# Reshaping a nanobody against Microbotryum BQ2448_7271

Our target is the BQ2448_7271 protein from Microbotryum, possibly a single domain of it: MPVQSIKSEAQYKEIVGASGLTAIQFIAPWDEASKSLAPKFEGYSLSKNFSNVKFYKADINEHEDIGMASGVKNHTFRFLKDGQVKAEFKGDNYAALEASRNCPTGINPLY

Our starting nanobody, numbered sequentially along the chain, is: QVQLQESGGGLVQAGGSLRLSCAASGTILSDYINGWYRQAPGKEREFVATIISEEIINYADSVKGRFTISRDNAKNTVYLQMNSLKPEDTAVYYCAVDSISLVNADYWGQGTQVTVSS

A model of the two together, with the target as the first chain:
Amino acid sequence: MPVQSIKSEAQYKEIVGASGLTAIQFIAPWDEASKSLAPKFEGYSLSKNFSNVKFYKADINEHEDIGMASGVKNHTFRFLKDGQVKAEFKGDNYAALEASRNCPTGINPLY
Amino acid sequence: QVQLQESGGGLVQAGGSLRLSCAASGTILSDYINGWYRQAPGKEREFVATIISEEIINYADSVKGRFTISRDNAKNTVYLQMNSLKPEDTAVYYCAVDSISLVNADYWGQGTQVTVSS
Repeated sequence: MPVQSIKSEAQYKEIVGASGLTAIQFIAPWDEASKSLAPKFEGYSLSKNFSNVKFYKADINEHEDIGMASGVKNHTFRFLKDGQVKAEFKGDNYAALEASRNCPTGINPLY
Repeated sequence: QVQLQESGGGLVQAGGSLRLSCAASGTILSDYINGWYRQAPGKEREFVATIISEEIINYADSVKGRFTISRDNAKNTVYLQMNSLKPEDTAVYYCAVDSISLVNADYWGQGTQVTVSS
């Protein structure tokens, strides 16, 4: 199933109160991870590995009421089972990872 | 660097049990989605089980009720307990991890052979 957008606080509350497995990408447009990781999250939604999971996304800038209701302040992946948050993954260290990949060996040991 | 090492494979009679282990180094498994996959000769690699947390676990239909995935964070190791084994479970079993928080950050083990005799 493709990732479905959450467009209201009422819809958000219905989704997080549902039984079963739910995954939500909370999109924070000021965090570059929102754009770079969206295709990966979509890939999960189409994978047999997660066929029993319902996938959603919510833009917490466009829907500040969802940001307030969820308590999410930055880009976050949240996984729920039977209405309870069971796993959460925050941030994107992509820029730091790219810097470490390009750091010449032996010039600056801090990198 | 992330390295994954599978162990625990072998030859077992139908109806028997095996426990596979995947020990990780160079990373912390709980920062990844962890999974087991298998590939039989002449077939495509297929999903067996995934674990996101101890309470968010998925299985392929063909193994539900027989296989159990678990993770020991203190040992940085993911396990696959395989019970009631059938000849069709014969395959090379791979552990794999994928970071949801990083683009292109999936890692695979070298595989361990499981052979189930009838």

Every structure and binding effect we discuss is a computed prediction, not a measurement.

## Round 1: I56Q

We begin in the binder's CDR2, where I56 rests against target L21, F79 and K86. Introducing I56Q is predicted to lower binding sharply. The model can no longer place the nanobody reliably. A polar amide probably makes a poor partner for leucine, phenylalanine and the greasy stem of a lysine, so we keep the starting design.

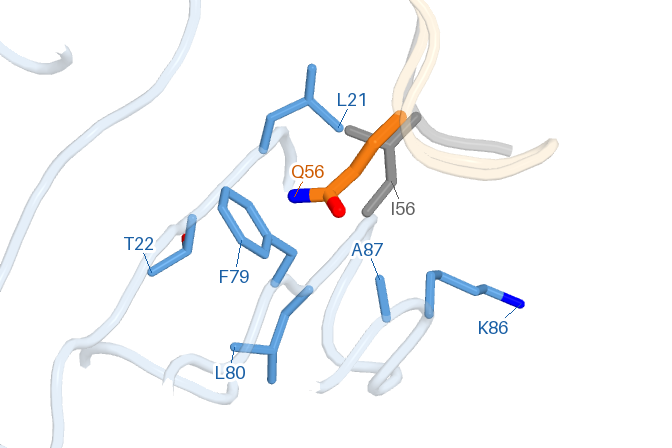
I56Q laid onto the earlier pose near target L21, F79 and K86, with the old side chain gray, the new one orange and target residues blue. Dashes in these pictures mark polar contacts in a single prediction; the discussion ignores those that don't recur across predictions.

## Round 2: I52T

Nearby, binder I52 sits among target F50, F79 and F89. I52T renders the binder far less potent in the prediction, and no dependable pose emerges. Threonine keeps the branched shape but is shorter and carries a hydroxyl, which these aromatic rings likely cannot satisfy. The starting design remains the running best.

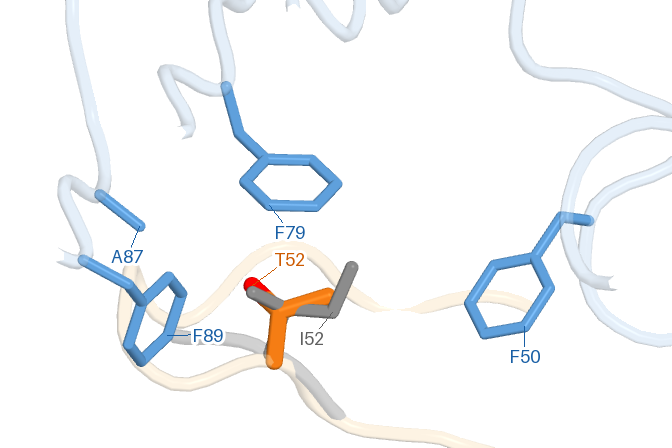
I52T laid onto the earlier pose beside target F50, F79 and F89.

## Round 3: I28S/D31F

In CDR1, binder I28 has no lasting target contact, and D31 only grazes target F89. Applied to this binder, I28S/D31F is predicted to be beneficial. S28 still makes no stable contact, but F31 settles against target L97, and binder N58 gains a hydrogen bond to the target's K48 backbone. Trading a charge for a ring beside a hydrophobic surface is a plausible explanation, though we cannot separate the mutations. Both go into the running best.

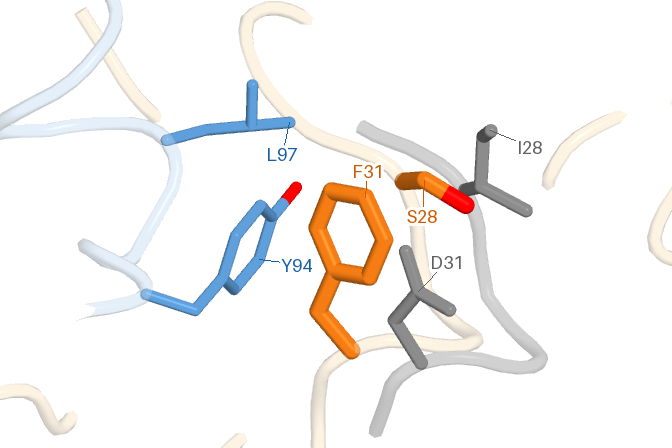
D31F/I28S with target Y94 and L97.

## Round 4: S28P/I100V

Binder S28 is free of steady contacts, whereas I100, in CDR3, nestles among target F41, Y44, F77, F79 and F89. Introducing S28P/I100V is expected to lower binding. P28 stays unengaged, and V100 reaches only target F77 and F89. Binder Y37 and N58 also lose contacts with the target's K48–N52 loop. Valine may be too short for this aromatic pocket, although proline could contribute by constraining CDR1. We keep neither.

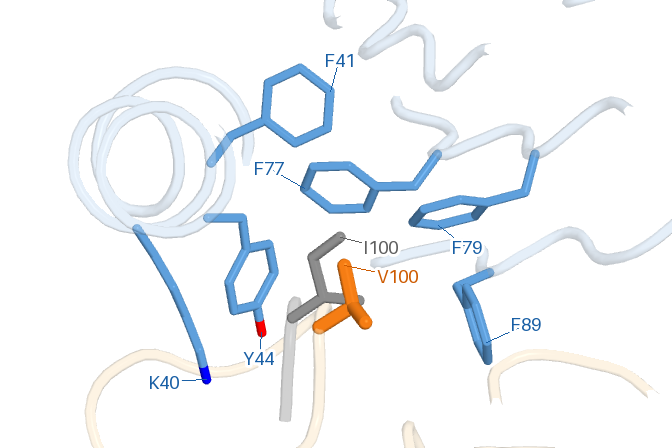
I100V among target F41, Y44, F77, F79 and F89.

## Round 5: G26F/I52T

Binder G26 has no regular partner on the target, and I52 still lies against target F50, F79 and F89. G26F/I52T renders the modelled binder much less potent, with no trustworthy placement. I52T did the same alone in round 2, so it could account for the whole loss, and we learn little about G26F. The running best stands.

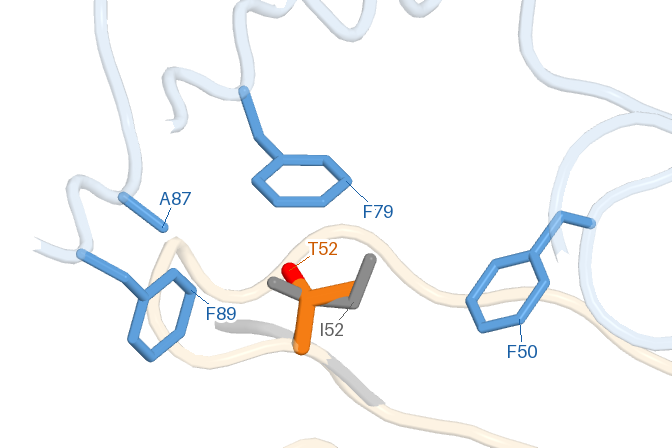
I52T laid onto the earlier pose, facing target F50, F79 and F89.

## Round 6: D98F/Y107Q

In CDR3, binder D98 forms a salt bridge with target K40 and a hydrogen bond with target Y44, while binder Y107 has no persistent contact. D98F/Y107Q is predicted to be strongly detrimental, and the complex becomes uncertain. Phenylalanine can make neither of the aspartate's polar interactions, which is a likely cause, but Y107Q may matter too. We discard the pair.

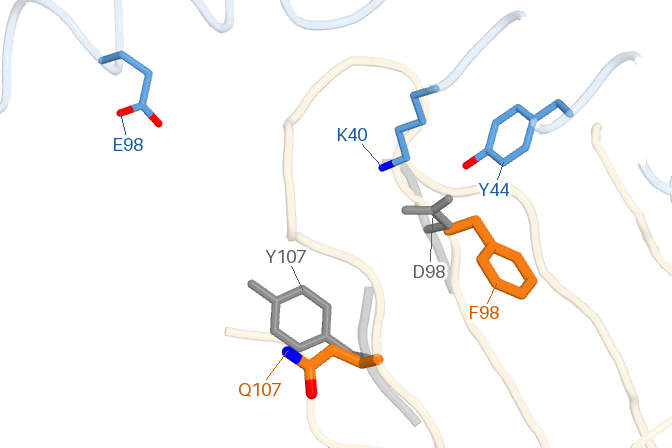
D98F/Y107Q with target K40, Y44 and E98.

## Round 7: Y32R/I56Y

Binder Y32 brushes target F89 and L97, and I56 covers target L21, F79 and K86. Introducing Y32R/I56Y is predicted to lower binding greatly. The model finds no convincing arrangement. Together with round 1, this suggests that position 56 prefers a compact, nonpolar side chain, although a new charge at 32 could also be responsible. Neither is carried forward.

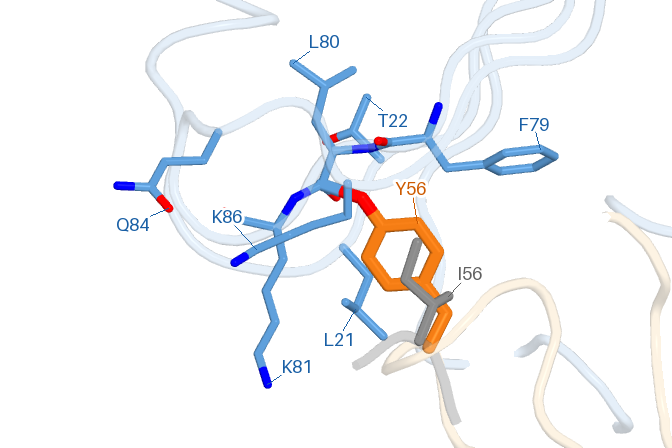
I56Y near target L21, F79, K81 and K86.

## Round 8: S30E/I52V

Binder S30 skims target F89, and I52 contacts target F50, F79 and F89. By the model's estimate, S30E/I52V renders the binder less potent. E30 remains peripheral, and V52 keeps its aromatic partners. Binder S101 gains contact with target Y94, but binder I56 loses target L21 and binder N58 loosens its hold. Valine preserves a pose where similarly sized threonine does not, which argues for nonpolar chemistry here. Either mutation could cause the decline, and we drop both.

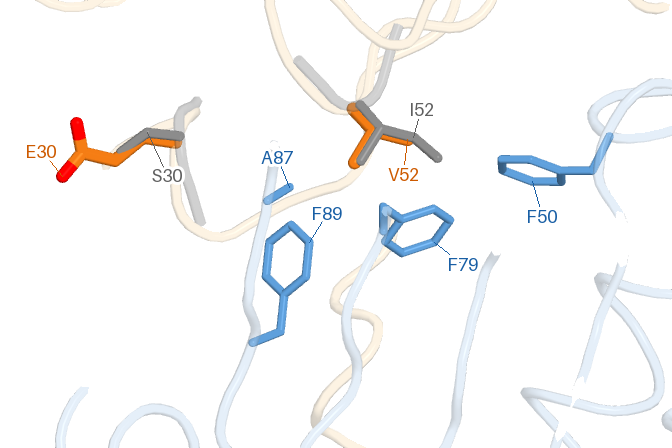
I52V/S30E with target F50, F79 and F89.

## Round 9: T27F/E55D

Binder T27 lightly touches target L97, while E55 lies along target K86 and forms a salt bridge with it. Applied to the running best, T27F/E55D is predicted to be detrimental. F27 finds no steady partner, D55 keeps both interactions, and binder N104 adds a backbone hydrogen bond to target R101. These contacts do not explain the loss, and we leave the pair behind.

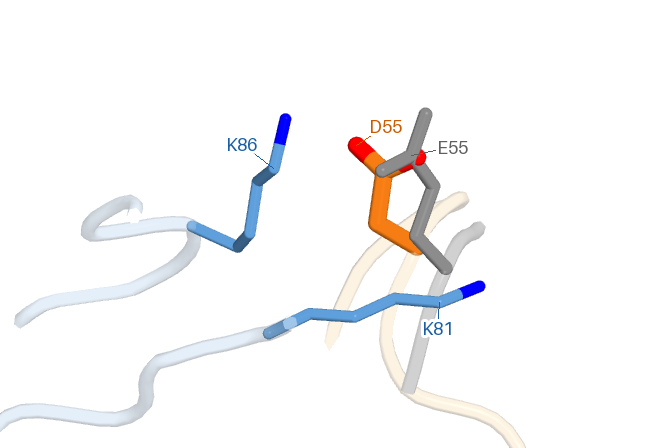
E55D beside target K81 and K86.

## Round 10: T27F/L102I

Binder T27 again starts at the edge of target L97, and binder L102 hydrogen-bonds to target K40 through its backbone. Introducing T27F/L102I is expected to lower binding. F27 makes only glancing contact, while I102 keeps the backbone bond and reaches target Y94. Binder V2 and Y107 also meet target S100 and L97, respectively, so added contacts need not mean a better design. T27F is common to this setback and the previous one, making it a suspect, but it is never tested alone. The running best is unchanged.

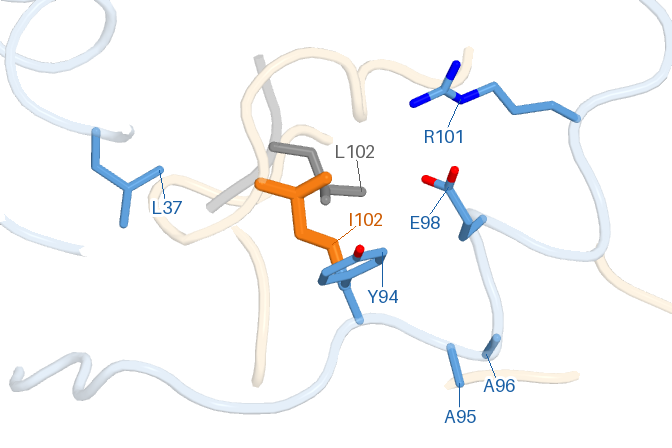
L102I near target L37, Y94 and R101.

## Round 11: N58S/D98N

Binder N58 hydrogen-bonds to target N52 and to the backbone of target K48 and N49, while binder D98 holds target K40 and Y44. N58S/D98N renders the binder less potent in the model. The pose shifts, and S58 keeps the bonds to target N49 and N52 but misses K48. N98 hardly reaches target Y44, and binder D106 takes over the salt bridge to target K40. That lysine seems to favor an acidic partner, though the shorter serine may share the blame. We keep neither mutation.

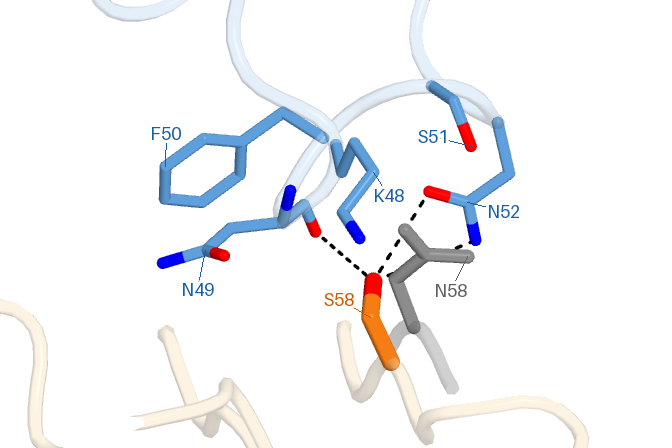
N58S against the target loop from K48 to N52.

## Round 12: S53F/N58Y

Binder S53 sits just within reach of target K86 and A87, and N58 makes its hydrogen bonds to the target's K48–N52 loop. S53F/N58Y is predicted to be highly detrimental. No reliable complex forms in the model. Both mutations put large rings where small polar groups sit, so crowding or lost hydrogen bonds could be the cause. We set both aside.

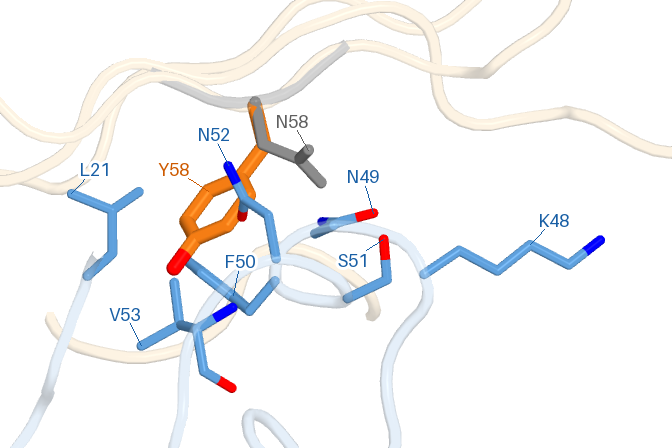
N58Y laid onto the earlier pose beside target K48, N49 and N52.

## Round 13: F31L/N58D

Binder F31 leans on target L97, and N58 is bonded to target K48, N49 and N52. Introducing F31L/N58D is predicted to lower binding substantially. L31 merely grazes target F89, and D58 loses its hydrogen bonds, although binder E55 gains a backbone bond to target K81. Aspartate matches asparagine in size but cannot donate hydrogen bonds to backbone carbonyls. That may explain the loss, along with the missing ring at 31, and the running best stays.

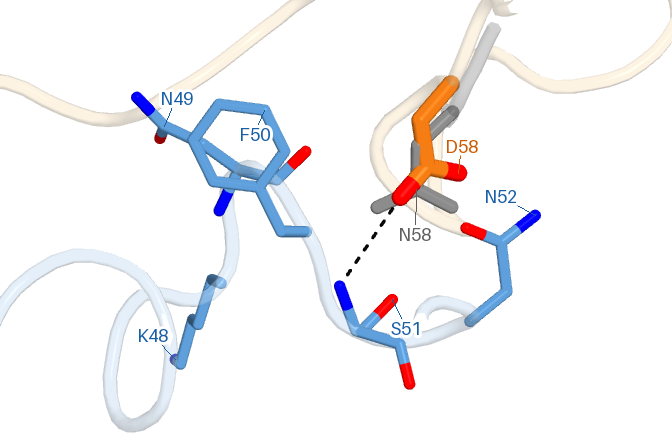
N58D with target K48, N49, F50, S51 and N52.

## Round 14: I100L/L102A

Binder I100 occupies the pocket of target F41, Y44, F77, F79 and F89, and L102 makes its backbone bond to target K40. I100L/L102A renders the binder more potent in the prediction. L100 keeps those aromatic partners and adds target K40, while A102 preserves the backbone bond. Binder V103 gains its own backbone bond to target K40 and binder I33 reaches target F89, though binder N58 stops resting against target N49. Leucine may fit the pocket better, or alanine may let the loop settle. Both join the running best.

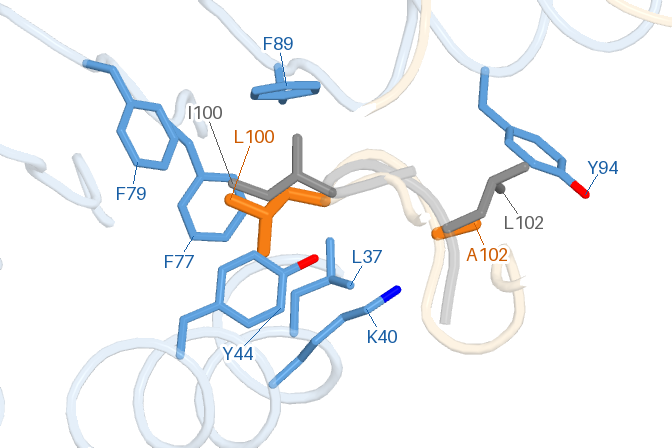
I100L/L102A with target K40, Y44, F77, F79 and F89.

## Round 15: S99T/S101N

Binder S99 bonds to target K40 through its backbone, and binder S101 hydrogen-bonds to the backbone of target K90. Applied to this binder, S99T/S101N is predicted to be very detrimental. T99 keeps its bond, but N101 only brushes target L37, F89, K90 and L97. Binder Y32 loses target L97, and binder N58 loses a bond to target S51. Serine's short hydroxyl may suit position 101 better than an amide, though S99T is not cleared. Both are dropped.

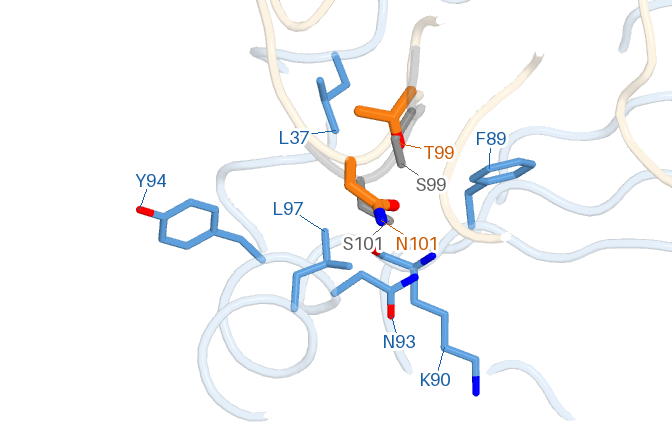
S101N/S99T near target L37, F89, K90 and L97.

## Round 16: I52F

We return to binder I52 and its neighbors, target F50, F79 and F89. Introducing I52F is expected to lower binding steeply, and the model cannot settle on a pose. Being hydrophobic is evidently not enough, because the ring is probably too bulky. With threonine and valine also faring worse, we keep isoleucine.

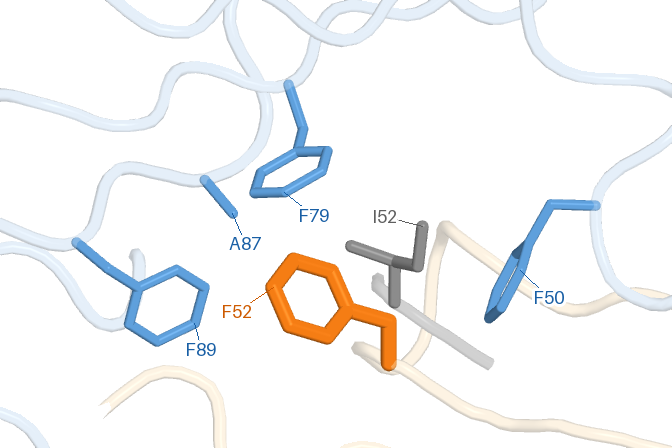
I52F laid onto the earlier pose among target F50, F79 and F89.

## Round 17: V103P

Binder V103 lies against target S36 and L37, and its backbone bonds to target K40. V103P renders the modelled binder far less potent. P103 touches target L37 and Y94 but loses S36 and the K40 bond. Further away, binder F31, I33 and T50 lose target L97, F89 and F50, respectively. Proline restricts the backbone and likely bends CDR3 out of its preferred shape, so valine stays.

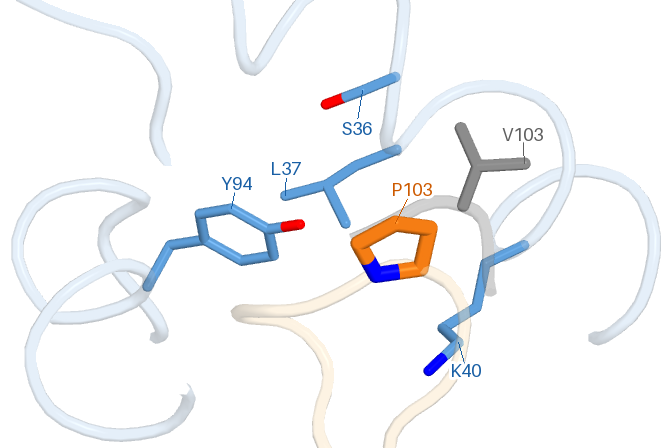
V103P with target S36, L37, K40 and Y94.

## Round 18: I57V

In CDR2, binder I57 engages target N52 through a backbone hydrogen bond. Applied to this binder, I57V is predicted to be beneficial. V57 keeps that bond, binder T50 gains a hydrogen bond to target N49, and binder F31 leaves target L97. The side chain itself makes no evident contact, so the effect may be indirect, perhaps a subtle settling of CDR2. I57V enters the running best.

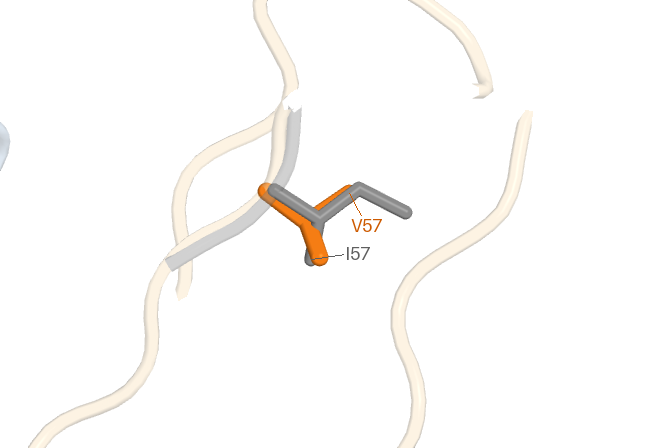
I57V, with no target residue close enough to be drawn.

## Round 19: S101D

Binder S101 hydrogen-bonds to the backbone of target K90. Introducing S101D is predicted to lower binding markedly. The pose moves, and D101 only skims target L37, K90 and G91. Binder I52 and D98 gain contacts, but binder T50 and N58 lose hydrogen bonds and binder L100 loses target K40. As with asparagine, a larger polar group fails to reproduce serine's bond, suggesting that this spot needs a small hydroxyl. We keep serine.

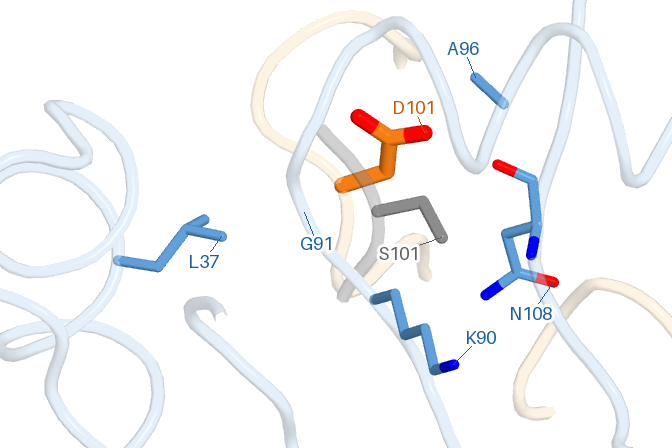
S101D near target L37, K90 and G91, with the old binder laid onto the new pose.

## The design we end with

The overall best comes from round 18 and carries I28S/D31F/I57V/I100L/L102A. It has a confidently modelled interface and is predicted to bind far better than the start.

Its sequence is: QVQLQESGGGLVQAGGSLRLSCAASGTSLSFYINGWYRQAPGKEREFVATIISEEIVNYADSVKGRFTISRDNAKNTVYLQMNSLKPEDTAVYYCAVDSLSAVNADYWGQGTQVTVSS

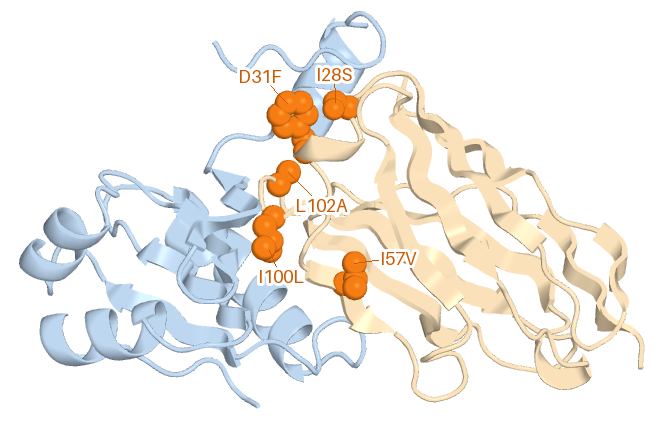
The whole final complex, with the target pale blue, the binder pale orange and side chains that differ from the start as orange spheres.

## What this target wants

The predictions favor closely fitted aliphatic side chains against the target's aromatic surface. Binder L100 fills the pocket of target F41, Y44, F77, F79 and F89, while binder I33, I52 and I56 cover the adjoining patch, which extends to target F50 and L21. At the edge, a design with phenylalanine at 31 does well, and that ring ends up against target N108 and L110.

Around this core, the predictions favor specific polar partners. Binder D98 and E55 supply acids for target K40 and K86, and the binder's backbone at 99, 102 and 103 also holds target K40. Binder N58 offers an amide to the target's K48–N52 loop, supported by binder Y37, T50 and the V57 backbone. Binder S101 offers a small hydroxyl to the target's K90 backbone. Where only the backbone bonds, at binder 57 and 102, smaller side chains appear in the improved designs.

The clearest things to avoid, each tested alone, are threonine or phenylalanine at binder 52, glutamine at 56, aspartate at 101 and proline at 103. Paired mutations also caution against shrinking 100, removing the charge at 98 or replacing the amide at 58. Throughout, the predicted gains come with the hydrophobic core filled and its surrounding hydrogen bonds preserved.